# Design review: a minibinder against a grass thioredoxin domain-containing protein

The target is a thioredoxin domain-containing protein from Poaceae.

Target sequence: MARRLCRLPRLLLPLAAAPKHQPRLPAIPALNPSPAARLRPSSSPTPTPSLPAFPRLFSSSSAGDSSMVVVGSADSYEDIHAKVQAEKLPAVFYYTAVWCGPCRAMAPVIEKMSRQYPKIPVYKVDIDMEGLGTRLSNLKIFSIPTFHFYHKGEKSSEVVGADVKKLEAAMESLHKQQ

Starting binder sequence: QLPRETREAARKILESGDDSNEFLMFRIVAQEHVGVSREVIREIRRNYDSEVRRDIIEFLRELLQ

All structures and binding outcomes described here are computed predictions, and none has been measured.

## Helices 3 and 4 and the target's N-terminal segment

Carrying phenylalanine in place of both Ile44 and Arg45, and tyrosine in place of Ile56, the binder forms a complex predicted to be far less stable than that of the starting sequence, which remains the parent. In the parent's helix 3, Ile44 rests against target Leu11 and Arg45 against target Trp99, while Ile56 in helix 4 has no consistent partner. The variant cannot be placed reliably on the target. The added rings may crowd the interface or the binder's own core, but no single mutation can be blamed.

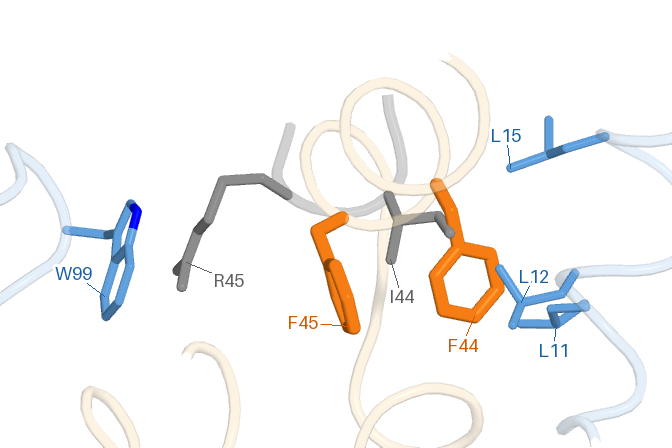
Phenylalanine in place of Ile44 and Arg45 near target Leu11, Leu12, Leu15 and Trp99, with old side chains gray, new ones orange and target residues blue. Only one of the repeated predictions is pictured each time, with dashes for its possible hydrogen bonds; a bond that most other predictions lack is treated as absent in the text.

A variant with tryptophan in place of Gln1, glycine in place of Val34 and serine in place of Phe59 ranks far below the parent sequence in predicted binding. Gln1 has no lasting target contact, but Val34 in helix 2 meets target Leu8, and Phe59 in helix 4 meets target Pro9. No dependable binding mode emerges. Lost hydrophobic surface and a helix loosened by glycine are both plausible causes.

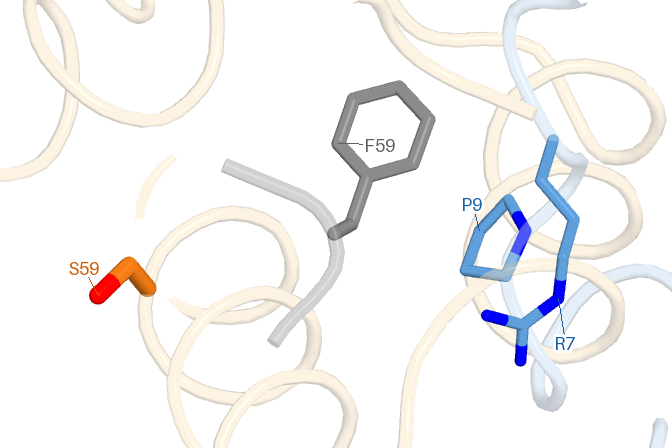
Serine in place of Phe59 near target Arg7 and Pro9, with the variant laid onto the parent's pose.

## Polar positions in helices 2 and 3

With asparagine in place of Glu32, the complex shows impaired binding in the prediction. Glu32, in helix 2, hydrogen-bonds to target Ser137, whereas the variant has no well-defined position on the target. The shorter, neutral amide may be unable to reach that serine or find a substitute in this sequence.

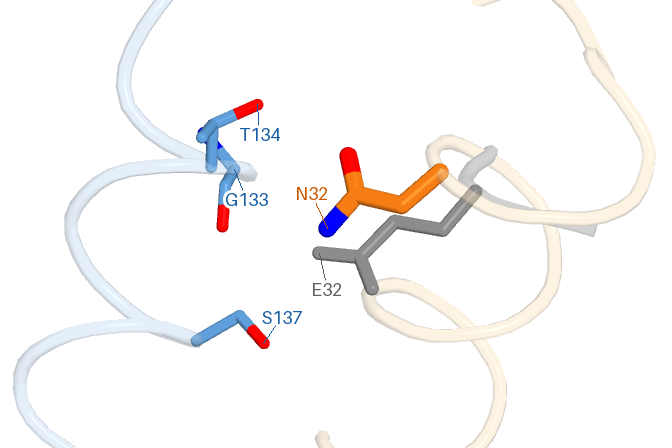
Asparagine in place of Glu32, with target Gly133, Thr134 and Ser137.

For histidine in place of Arg38, predicted affinity is sharply up, and this variant becomes the parent sequence. Arg38, in helix 3, forms a salt bridge with target Glu130; histidine still lies against that glutamate but gives up the bridge. The binder shifts, and its Arg27 trades a salt bridge with target Asp128 for a hydrogen bond to the backbone of target Met129. Binder Glu32 gains hydrogen bonds to the side chain and backbone of target Thr134, while binder Val36 and Phe59 leave target Leu12 and Pro9. The more compact residue probably lets helix 2 settle into a better position.

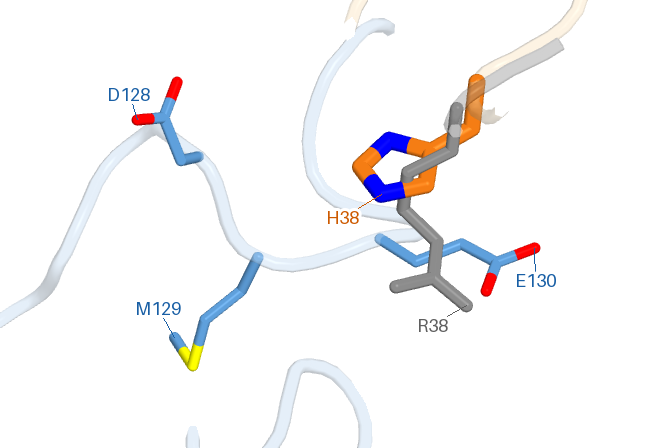
Histidine in place of Arg38, with target Asp128, Met129 and Glu130.

Relative to this new parent, arginine in place of Glu43 weakens the modelled association. Glu43, in helix 3, only grazes target Leu15, and after the binder shifts, arginine only grazes target Pro14. Such marginal contacts do not explain the loss.

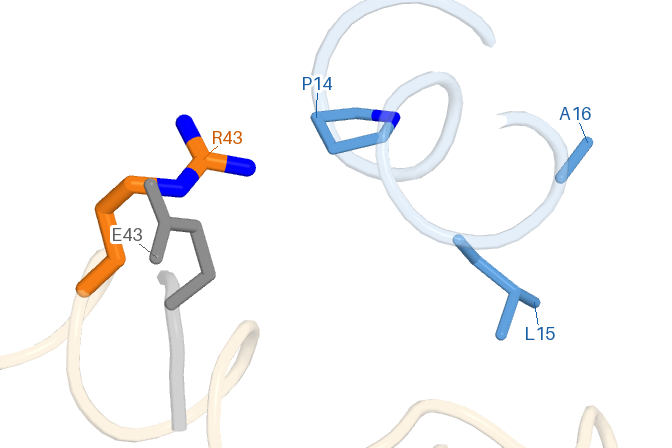
Arginine in place of Glu43, with target Pro14, Leu15 and Ala16.

## Helices 1 and 2 and the surface around target Phe142

Carrying aspartate in place of Glu5, isoleucine in place of Thr6 and glutamate in place of Asp19, the modelled complex appears about as stable as the parent's, and the mutations are not kept. In helix 1, Asp5 preserves the salt bridge to target Lys140 but loses the packing that the longer glutamate provides. Ile6 sits against target Phe142 as threonine does, and binder position 19 has no regular partner in either form. The binder moves, but its chemistry changes little.

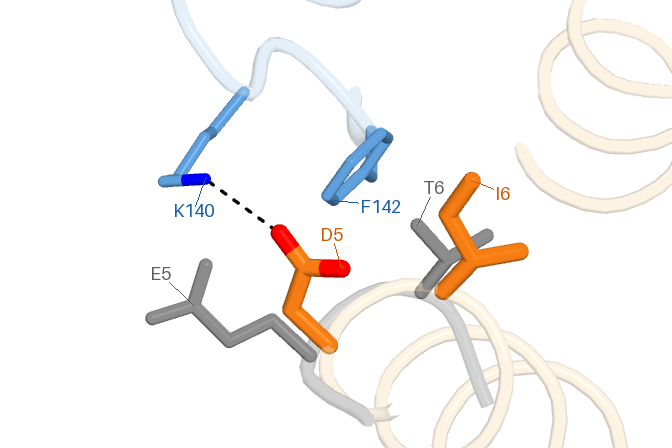
Aspartate in place of Glu5 and isoleucine in place of Thr6 near target Lys140 and Phe142, with the old binder laid onto the new pose.

Valine in place of His33 puts the variant far below the parent sequence in computed binding. Neither residue at this helix 2 position holds a contact with the target, yet the binder shifts and its Ile44 comes off target Leu11. The effect is presumably indirect, perhaps because β-branched valine suits a helix poorly or alters packing within the binder.

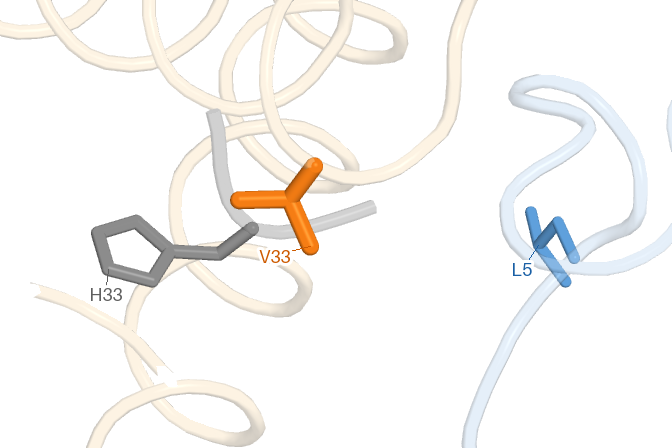
Valine in place of His33, with target Leu5.

Following the introduction of glutamate in place of Ile28, the complex shows poorer predicted binding. Ile28, in helix 2, lies against target Leu136 and Phe142. Glutamate keeps the Phe142 contact but exchanges Leu136 for target Ser137, to which it hydrogen-bonds. In the shifted complex, binder His38 bonds to the backbone of target Asp128, and binder Arg27 regains its salt bridge with that aspartate while losing target Met129. The new polar contacts apparently do not repay the cost of putting a charge on a hydrophobic patch.

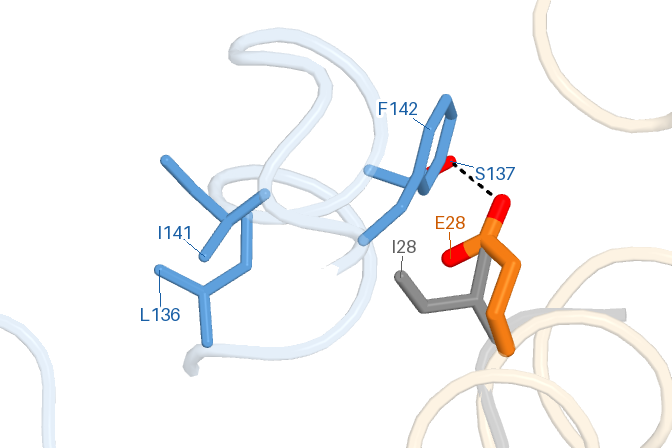
Glutamate in place of Ile28, with target Leu136, Ser137, Ile141 and Phe142.

For methionine in place of Asn21, predicted affinity is sharply down. Asn21, early in helix 2, hydrogen-bonds to target Ser143 and to the backbone of target Ile144. Methionine cannot reproduce the amide's bonding, which probably explains why the variant finds no reliable placement.

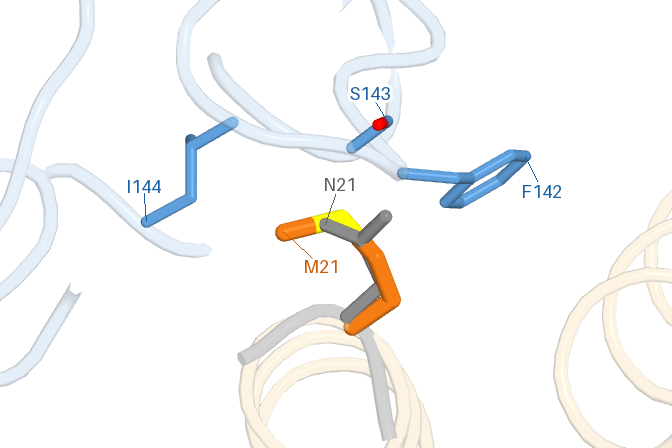
Methionine in place of Asn21, with target Phe142, Ser143 and Ile144.

## The target surface from Ile127 to Ile144

Relative to the parent sequence, aspartate in place of His38 greatly weakens the predicted association. Where histidine rests against target Glu130, aspartate brings a like charge close to it. The binder shifts, and its Leu24 loses target Ile127, while its Arg27 and Glu32 lose hydrogen bonds to the target's Met129 backbone and Thr134 side chain, respectively. Repulsion at helix 3 seems to unseat helix 2 as well.

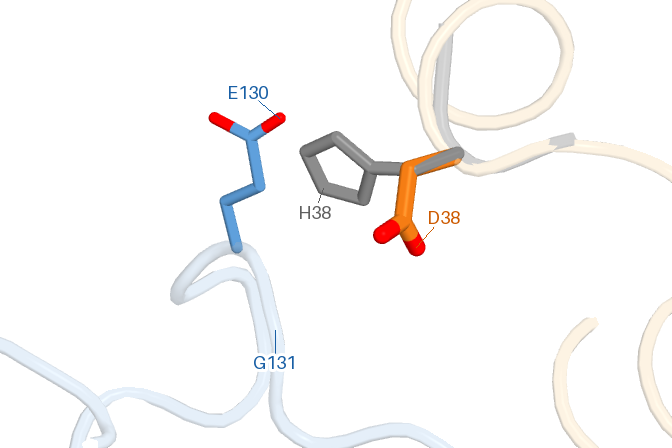
Aspartate in place of His38 near target Glu130 and Gly131, with the old binder laid onto the new pose.

Carrying tyrosine in place of Thr6, phenylalanine in place of Ile13 and methionine in place of Leu24, the modelled complex appears far less stable than the parent's. In helix 1, Thr6 contacts target Phe142 and Ile13 just brushes it. Leu24, in helix 2, nestles among target Ile127, Phe142, Ser143 and Ile144. The variant's position is too uncertain to assign contacts. Crowding around target Phe142 is a reasonable guess, though the mutations cannot be separated.

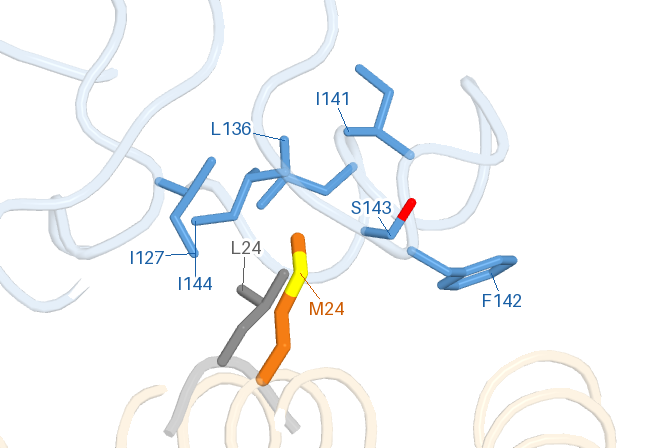
Methionine in place of Leu24, with target Ile127, Leu136 and Ile141 through Ile144.

A variant with isoleucine in place of Thr6, asparagine in place of Glu32 and phenylalanine in place of Val34 ranks above the parent sequence in predicted binding and replaces it. Ile6 only skims target Ser137 and Phe142, where threonine lies against the ring. Asn32 exchanges glutamate's bonds with target Thr134 for packing and a backbone hydrogen bond at target Gly133. Phe34 loses valine's contact with target Leu5 and finds no steady replacement. The binder also shifts, and its His38 gains a hydrogen bond to the backbone of target Asp128.

No one mutation can take the credit. Asn32 alone is unfavorable in the starting sequence, so its effect may depend on His38 or on the accompanying mutations, or it may simply be outweighed here.

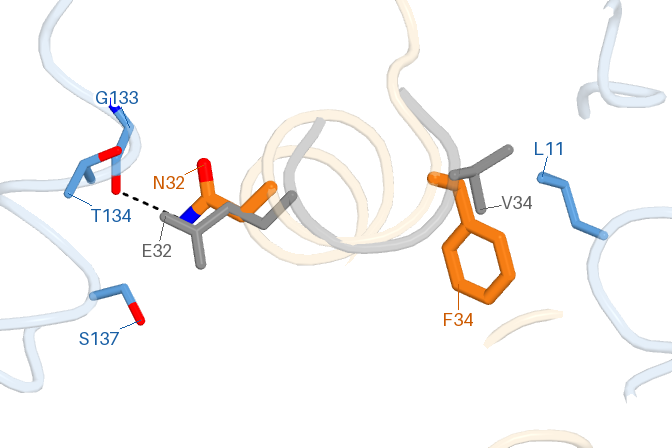
Asparagine in place of Glu32 and phenylalanine in place of Val34, with target Leu11, Gly133, Thr134 and Ser137 and the old binder laid onto the new pose.

## The middle of helix 2

With phenylalanine in place of Leu24, arginine in place of Glu43 and threonine in place of Val52, the complex shows impaired binding in the prediction. Phe24 keeps leucine's partners and adds target Leu136 and Ile141. As the binder moves, however, its Asn21 loses the hydrogen bond to target Ser143 and its Ile28 loses target Leu136. Arg43 gives up glutamate's packing against target Leu31 for glancing contact with the target's Ile28 and Pro29. In helix 4, Thr52 brushes target Leu11, where valine has no regular partner.

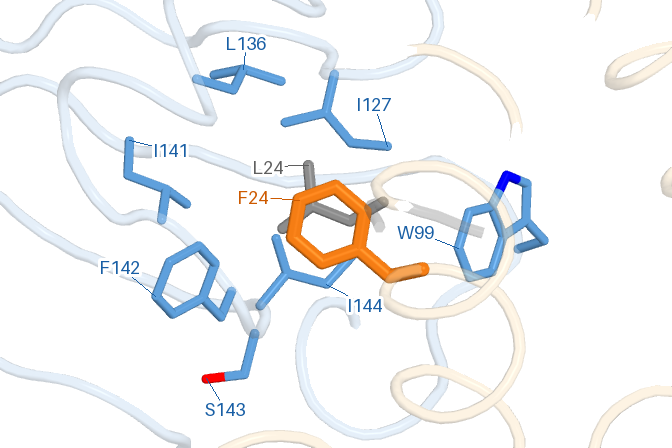
Phenylalanine in place of Leu24 in the combined variant, with target Trp99, Ile127, Leu136 and Ile141 through Ile144.

For phenylalanine in place of Leu24 alone, predicted affinity is steeply down. The ring adds target Ile141 to leucine's contacts, binder Ser20 gains a hydrogen bond to the backbone of target Gly101, and binder Arg27 leans on target Ile127 while losing its bond to target Met129. Binder Asn21 and Ile28 suffer the same losses as in the previous variant, suggesting that the larger ring pushes its neighbors off their partners. The contacts leave it unclear why the combined variant fares less badly.

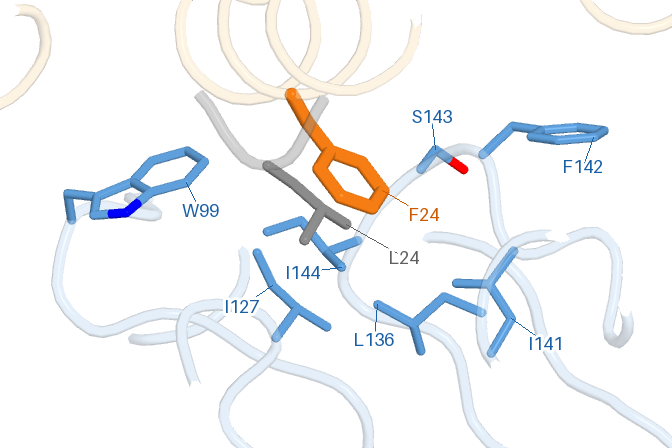
Phenylalanine in place of Leu24 alone, with target Trp99, Ile127, Leu136 and Ile141 through Ile144.

Relative to the parent sequence, glutamine in place of Arg27 leaves the predicted association about the same, and arginine is retained. Arg27 hydrogen-bonds to the backbones of target Ile127 and Met129; after a shift, glutamine keeps only the Ile127 bond. Neither the positive charge nor the Met129 bond appears essential in this sequence.

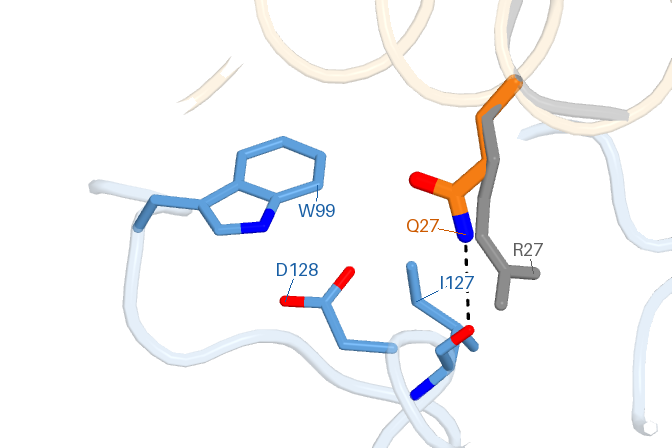
Glutamine in place of Arg27 near target Trp99, Ile127 and Asp128, with the old binder laid onto the new pose.

## The whole interface

The best design carries isoleucine in place of Thr6, asparagine in place of Glu32, phenylalanine in place of Val34 and histidine in place of Arg38. Its predicted binding is far better than the starting binder's, and its interface is modelled with confidence.

Final binder sequence: QLPREIREAARKILESGDDSNEFLMFRIVAQNHFGVSHEVIREIRRNYDSEVRRDIIEFLRELLQ

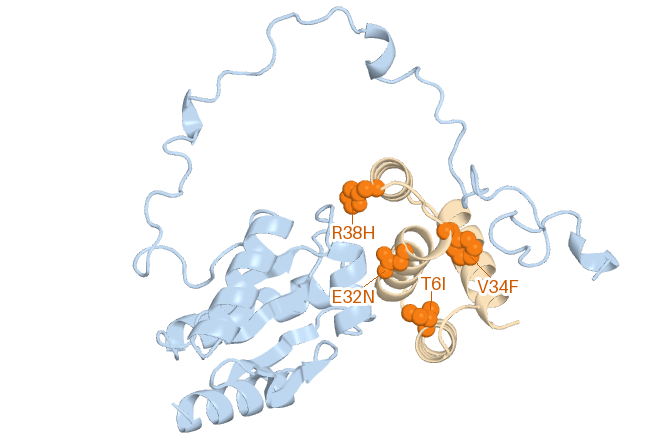
The whole final complex, with the target pale blue, the binder pale orange and side chains that differ from the start as orange spheres.

The predictions favor an interface carried by helix 2. At its center they prefer aliphatic residues, Leu24 and Ile28, against the hydrophobic surface around target Phe142. On either side they favor side chains that hydrogen-bond to the target's backbone: Asn21 to target Ile144, arginine or glutamine at position 27 to target Ile127 and, in the final combination, Asn32 to target Gly133. Beside target Glu130, histidine at position 38 is strongly preferred to arginine or aspartate.

Other modelled contacts are not tested individually. Binder Ala9 and Met25 flank target Phe142, and binder Ser20, Phe23 and Arg45 lie against target Trp99. Binder Glu5 and Arg42 form salt bridges with target Lys140 and Glu130, respectively.

The predictions disfavor phenylalanine at binder position 24, an acidic residue at 28 or 38, and methionine at 21. They also disfavor valine at 33 and arginine at 43, although these make little or no contact with the target. Extra contacts alone do not improve predicted binding, and a mutation seems best judged by how it leaves the rest of helix 2 seated.